Reshaping a nanobody against an arachnid acylphosphatase

A tryptophan sits in a loop of this arachnid acylphosphatase, offering a broad aromatic surface beside a patch of helix and strand where leucines mingle with charged side chains. Our binder for this site is a 119-residue nanobody. All structures and effects on binding here are a prediction model's presumably sensible guesses, and none has been measured.

Target: MYTSTAISSASTYHVSSISSSSPINRVLVQIDFEVFGDFSGVYFTKYAKEMSEKLGLKGWVMLSRRGTVIGQIQGEKEKIDEMALWLRLQGSPGSRIEHANFTNWQIIDSITYRNFSIRF

Starting nanobody: QLQLQESGPGLVKPSETLSLTCTVSGGPLLGVFVILGWIRQPPGKGLEWIGHISDSLITHYEPSLENRVTISVDTSKNQFSLKLSSVTAADTAVYYCARFSIGLNELHRGQGTLVTVSS

This is the structural model for those sequences.
């Protein structure tokens, strides 16, 4: 039936309702990302903001001048993992993700962004 | 070079448990910021995330499947597994295992295995 569909339409319910035991030490992480692919007309930054908010993450996302989606996320490690998976494998409906680079990951003492925003 | 291969029965009867194993070769199963996951693609639909287990051995499952899914690891065999209980025809899909190393920017996914739920 379907033969070549990106991870897309089912993603939104992976959010914070996932029941896990208390994460070890509630480690806070910061990571930068750049996502490569075809993002024409798929509202990727809007969906990324919505997903980040559902996961309790702070930071920002924007469409870069070269057509990639870039940003920085801060939050609990387990939620950062979920967002990284979404960015790499799923994305917004209709998006085609070729790959994602995650850089500058680090353990942080506190969240420094007050919200998650789309930048221009 | 790290490779993933799914194994398990391709046909499962309704109400039974779907059981798949992913064997990781050419590298370690776990590592810093490594996520081991299962995804599936039902006929005519997009990819669905089933769940994953983190390098901290904490599991996360898709909420609608949460009460039927178990993901576990066997480090001695360099494997991780999926069990999905009480299957119905809606669980027919191509199932993929995946290993995502955020720390190394590496994603490995198996070729996928079709599981048909049929009475």
């Amino acid at each position: 039936m379907y033969t070549s569909t990106a991870i897309s339409s089912a993603s939104t319910y992976h959010v914070s309702s996932i029941s896990s035991s208390s994460p070890i030490n509630r480690v806070l992480v910061q990571i930068d990302f750049e996502v490569f692919g075809d993002f024409s007309g798929v509202y990727f930054t809007k969906y990324a903001k919505e997903m980040s908010e559902k996961l309790g993450l702070k930071g920002w996302v924007m469409l870069s001048r070269r057509g990639t989606v870039i940003g920085q996320i801060q939050g609990e490690k387990e939620k950062i993992d979920e967002m990284a998976l979404w960015l790499r494998l799923q994305g917004s409906p209709g998006s085609r993700i070729e790959h994602a680079n995650f850089t500058n990951w680090q353990i942080i003492d506190s969240i420094t962004y007050r919200n998650f925003s789309i930048r221009f | 070079q790290l490779q993933l291969q799914e194994s398990g029965p391709g046909l499962v009867k309704p109400s039974e448990t779907l059981s798949l194993t992913c064997t990781v070769s050419g590298g370690p199963l776990l590592g810093v910021f490594v996520i081991l996951g299962w995804i599936r693609q039902p006929p005519g639909k997009g990819l669905e995330w089933i769940g994953h287990i983190s390098d901290s051995l904490i599991t996360h499952y898709e909420p609608s499947l949460e009460n039927r899914v178990t993901i576990s690891v066997d480090t001695s065999k360099n494997q991780f597994s999926l069990k999905l209980s009480s299957v119905t025809a809606a669980d027919t899909a191509v199932y993929y295992c995946a290993r995502f190393s955020i720390g190394l920017n590496e994603l490995h996914r198996g070729q996928g295995t079709l599981v048909t739920v049929s009475s």

Numbering runs sequentially along each chain, without an antibody scheme. Each round applies one or more swaps to the running best, initially the starting nanobody.

Round 1 tries N105L in CDR3. The binder's asparagine rests against target N101 and F102 and hydrogen-bonds to the F102 backbone. The swap is computed to be strongly unfavorable. No reliable pose emerges, plausibly because a leucine side chain cannot bond to that strand.

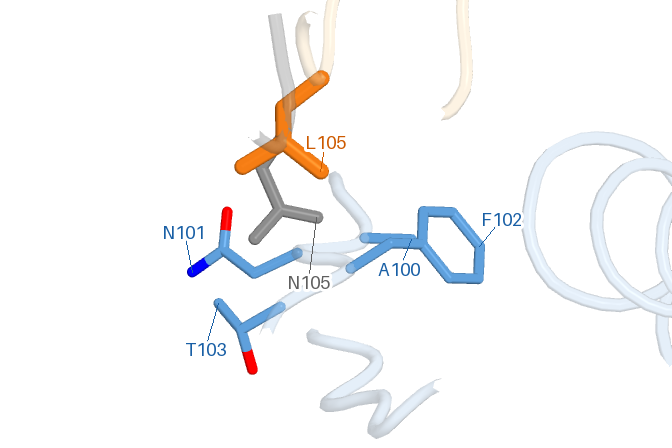
N105L, with the old side chain in gray, the new one in orange and target A100, N101, F102 and T103 in blue. Only one of the repeated predictions is pictured each time, with dashes for its possible hydrogen bonds; only those that persist from model to model count as bonds in the text.

Round 2 is S56Q+N105Y. In CDR2, S56 only grazes target I24, K77 and E78, while N105 holds its backbone bond. The variant is a far poorer predicted binder, with no dependable placement. Tyrosine may be too long to make the same bond, though the glutamine could share the blame.

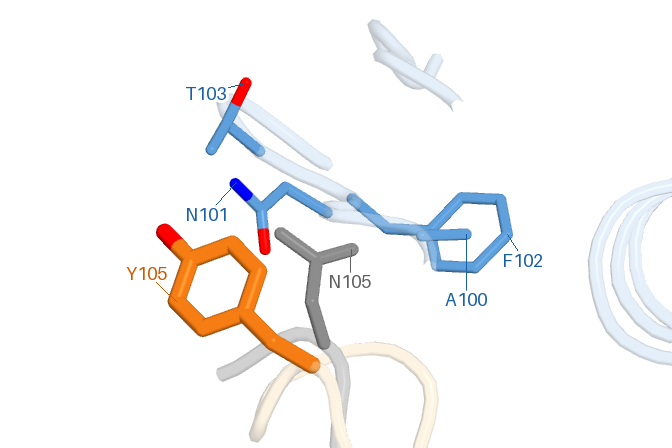
N105Y beside target A100, N101, F102 and T103.

T59L+F100L comes in round 3. CDR2's T59 has no lasting contact, whereas CDR3's F100 lies against target A84, L85, R88 and F102. The pair is computed to be favorable and is carried forward. In a shifted pose, L100 keeps the three helix partners and L59 brushes target V15. Binder H52 gains target E82, while binder V32 and W49 lose their packing. These contacts offer no clear reason for the gain.

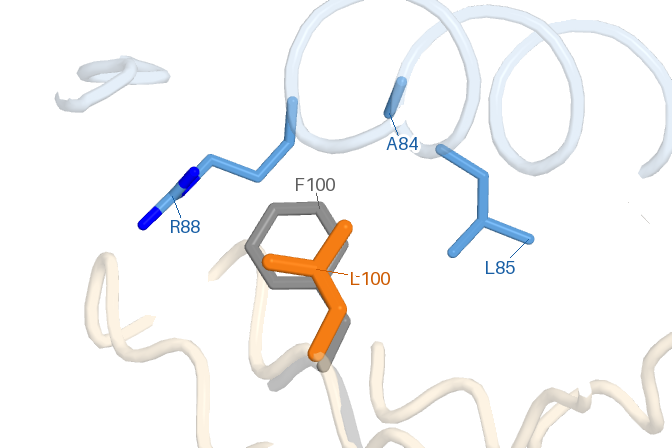
F100L near target A84, L85 and R88, with the old binder laid onto the new pose.

Round 4 combines F33L+L100Y+N105F. CDR1's F33 touches target V29, K77 and W105, L100 sits on the helix, and N105 bonds to the strand. The result is a much poorer predicted binder that cannot be placed with confidence. Losing the side chain's hydrogen bond is again a suspect, although any of the three swaps could contribute.

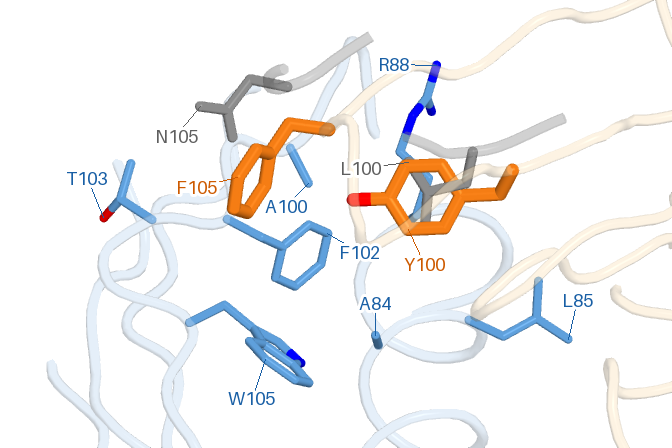
N105F and L100Y among target A84, L85, R88, F102 and W105.

In round 5, D55W replaces a CDR2 aspartate that forms a salt bridge with target K77 while lying near the similarly charged D81. This is computed to be highly unfavorable, and the pose becomes uncertain. The salt bridge may be worth more than relief from repulsion, or the indole may not fit.

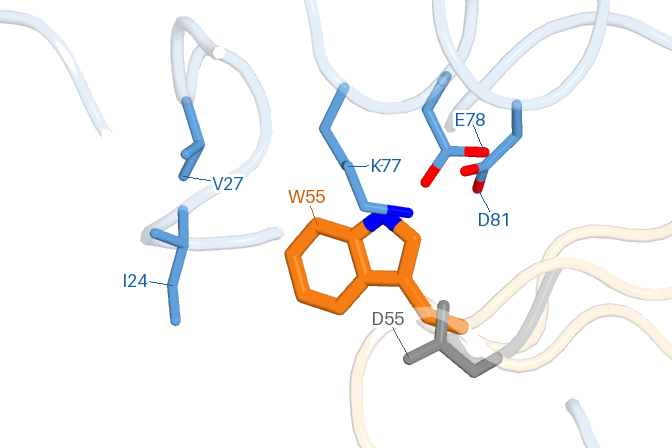
D55W with target I24, V27, K77, E78 and D81.

Round 6 makes F33H+D55Y+L59F. Beforehand, F33 meets target V29, K77 and W105, D55 pairs with K77, and L59 skims V15. A far poorer predicted binder results, without a trustworthy pose. The missing salt bridge is one likely cause, perhaps compounded by a more polar ring at binder position 33.

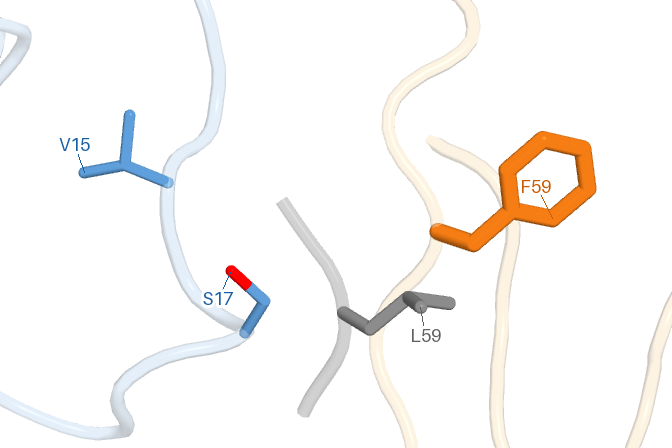
L59F near target V15 and S17.

Round 7 turns to L107F, at a CDR3 leucine nestled against target R88 and L89. It gives a better predicted binder, which becomes the running best. Phenylalanine keeps both partners and perhaps covers them more fully. As the pose adjusts, binder V32 regains target W105, and binder N105 trades packing on target F102 for a hydrogen bond to N101.

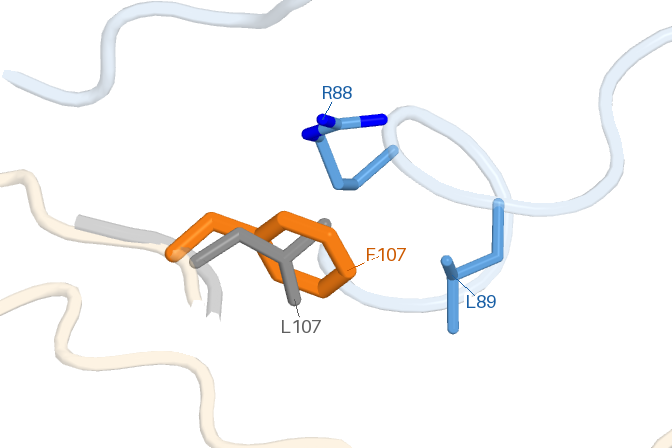
L107F beside target R88 and L89.

I35E+L57S+H60Y makes up round 8. CDR1's I35 presses on target D81 and L85; in CDR2, L57 lightly touches target T5, A6 and I7, and H60 packs and hydrogen-bonds with E78. The set is computed to be very unfavorable, yielding no convincing pose. A glutamate beside target D81 would probably be repelled, but its effect is not isolated.

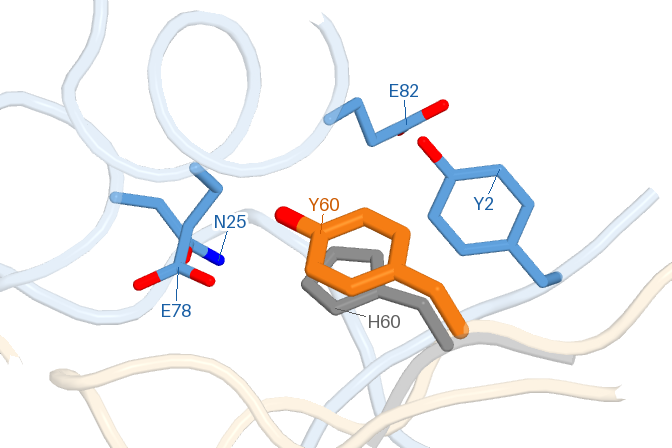
H60Y near target Y2, N25, E78 and E82, with the variant laid onto the earlier design's pose.

Round 9 tests F33M, exchanging the ring that rests on target V29, K77 and W105. Predicted binding is about the same, so F33 stays. With some movement of the pose, methionine keeps K77 and W105 but lets go of V29. A flexible hydrophobic chain can apparently do much of the ring's work.

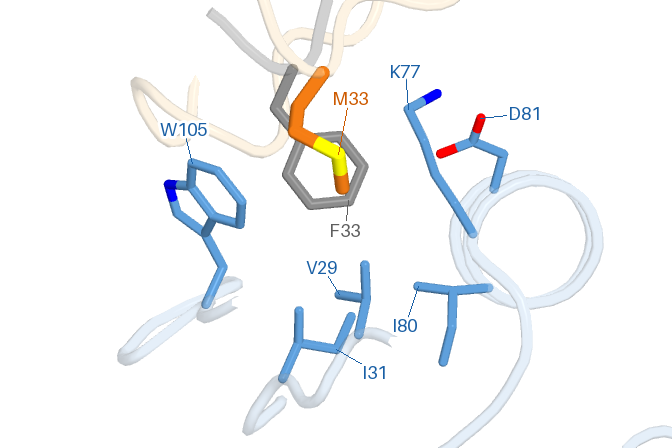
F33M among target V29, K77, I80 and W105.

Round 10 brings H52L, at a CDR2 histidine lying against target E82 and L85. This is a poorer predicted binder. Leucine retains both neighbors and binder H60 gains a bond to E82, but the pose moves and binder L100 loses target L85. A purely greasy side chain may be ill suited next to the acidic E82.

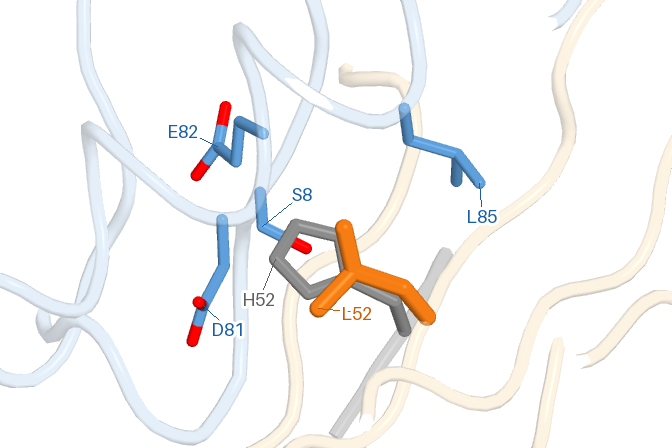
H52L with target S8, D81, E82 and L85.

Round 11 applies L59T+L100F+N105S. At this point L59 has no stable partner, L100 touches target A84, L85 and F102, and N105 bonds to target N101 and the F102 backbone. The combination is computed to be favorable and becomes the running best. Serine preserves the backbone bond, F100 adds target R88, and T59 stays free. In the adjusted pose, binder W49 and I102 pick up target L85 and D81 respectively, while binder I39 leaves L89 and H60 loses its bond to E78. Fuller helix packing may explain the gain, though no single swap can claim it.

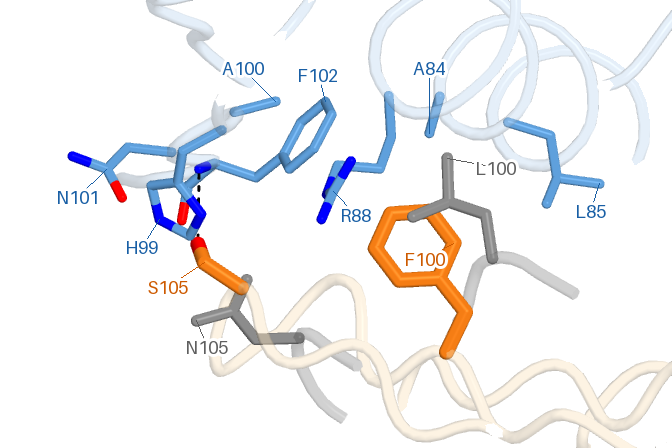
L100F and N105S with target A84, L85, R88, N101 and F102.

In round 12, D55Y alone replaces the aspartate paired with target K77. Predicted binding is far poorer, and no clear pose forms. As with tryptophan, a bulky neutral ring seems a bad substitute for a small charged partner.

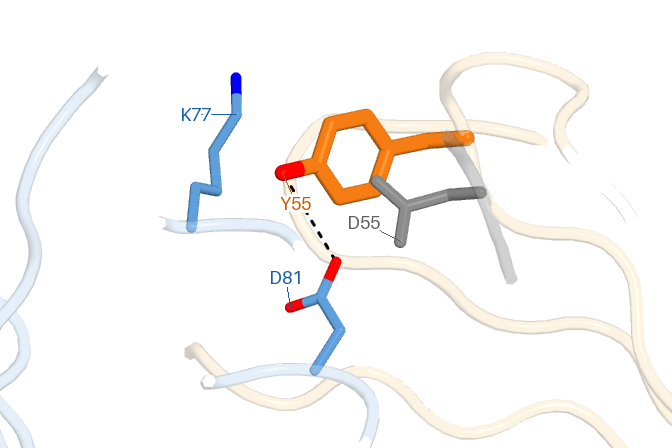
D55Y beside target K77 and D81.

Round 13 pairs V32Y+F100V. CDR1's V32 leans on target W105, and F100 spans target A84, L85, R88 and F102. Together the swaps are computed to be strongly unfavorable. The pose slides, with tyrosine still on W105 but valine reaching only L85. Valine is probably too short for this spot, although the tyrosine may also cost something.

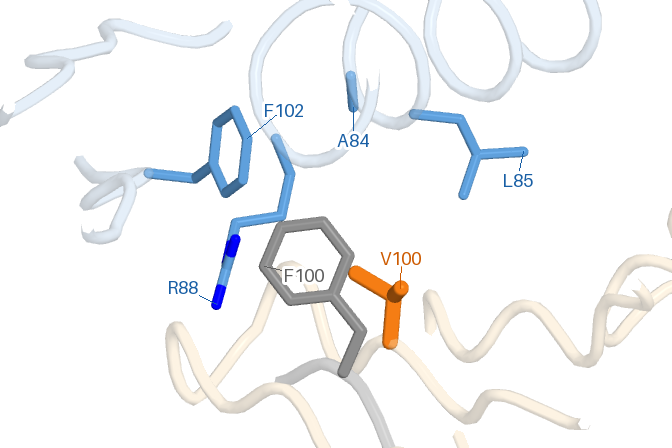
F100V among target A84, L85, R88 and F102.

Round 14 uses I35T+S105N, changing the isoleucine on target D81 and L85 and the serine bonded to target F102. The variant is a much poorer predicted binder. Asparagine keeps the backbone bond, and threonine gives up packing for a hydrogen bond to D81. The shifted binder gains contacts elsewhere, but its F33 loses target V29 and its H52 loses L85. Since asparagine serves in earlier running bests, the loss of isoleucine is the likelier cause.

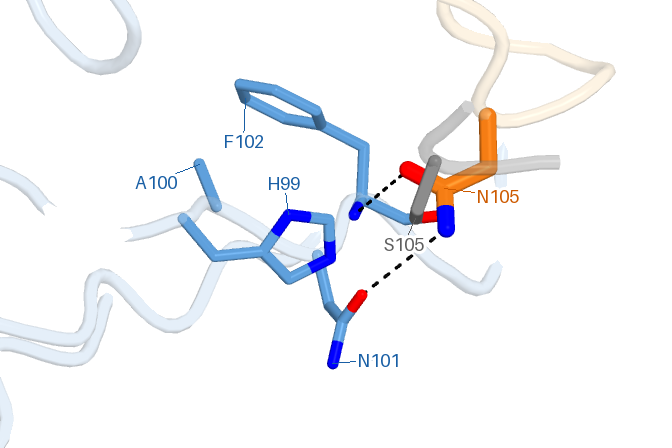
S105N beside target H99, A100, N101 and F102.

H52R is the swap in round 15, where the histidine now touches target L85. It is computed to be roughly neutral and is not kept. Arginine holds L85 and adds a salt bridge to target E82 as the pose shifts. The cost of ordering and desolvating a long charged side chain may cancel that benefit.

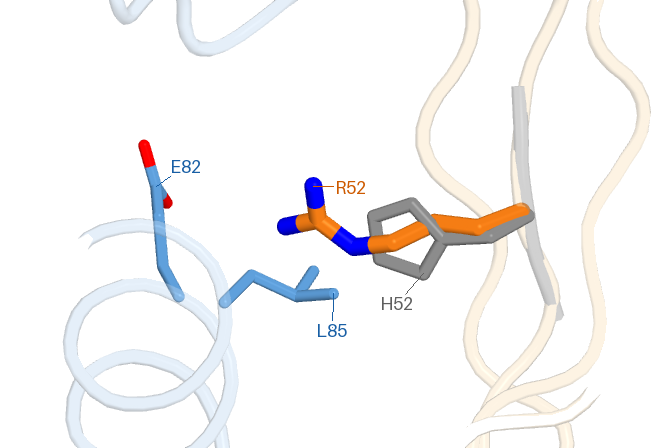
H52R near target E82 and L85, with the old binder laid onto the new pose.

Round 16 introduces L57N+F107E. Here L57 just reaches target H14, and F107 covers target L89. The pair is computed to be highly unfavorable. The binder adopts a different pose, in which N57 has no steady partner and E107 forms a salt bridge with target R88 while touching Y2, S4 and I7. That charge pair seems not to replace hydrophobic cover on L89.

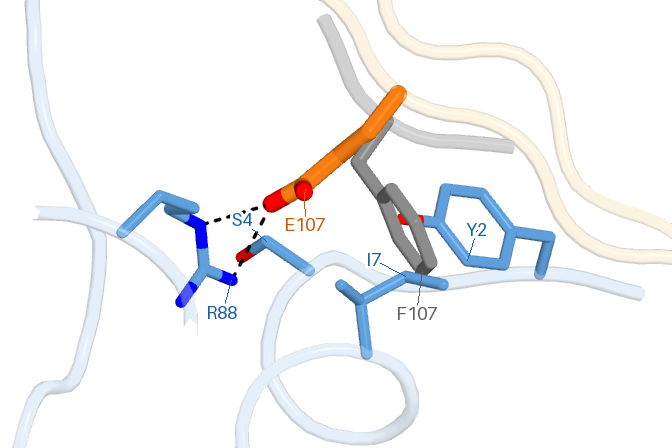
F107E near target Y2, S4, I7 and R88, with the old binder laid onto the new pose.

Round 17 tries L57Q+H60S, altering the leucine that grazes target H14 and the histidine resting on target E78. Predicted binding is essentially unchanged, and the running best stands. In the shifted pose, Q57 makes no regular contact and S60 hydrogen-bonds to target E82, perhaps offsetting the lost packing.

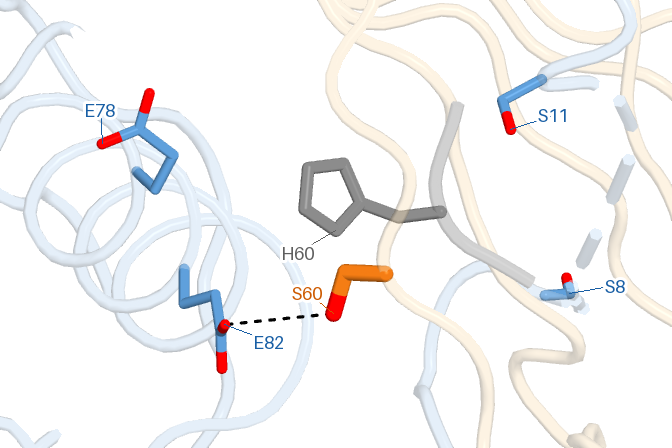
H60S with target S8, S11, E78 and E82.

The best design overall comes from round 11 and is a far better predicted binder than the start. Because positions 59 and 100 return to their original residues, its net change is just N105S+L107F.

Final nanobody: QLQLQESGPGLVKPSETLSLTCTVSGGPLLGVFVILGWIRQPPGKGLEWIGHISDSLITHYEPSLENRVTISVDTSKNQFSLKLSSVTAADTAVYYCARFSIGLSEFHRGQGTLVTVSS

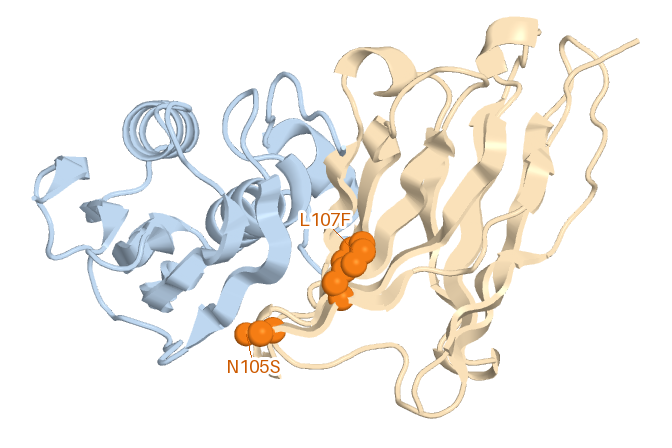
The final complex, with the target in pale blue, the binder in pale orange and the side chains changed by N105S+L107F as orange spheres.

The predictions favor a binder that covers the target's helical patch of A84, L85, R88 and L89 with substantial hydrophobic side chains: I35, framework W49, F100, I102 and F107. Leucine is workable at position 100, while phenylalanine is preferred at 107. Binder V32 and F33 cover the target's loop tryptophan, W105, with methionine an acceptable alternative at 33.

Around that core, the predictions favor two compact polar anchors: binder D55 for target K77, and serine or asparagine at binder position 105 for the target's F102 backbone. Binder position 52 takes histidine or arginine more readily than leucine, and positions 57 and 60 allow some polar replacements. The things to avoid, with the caution that several appear only in combinations, are greasy or aromatic side chains at either anchor, valine or tyrosine at 100, polar residues at 35 and an acidic one at 107.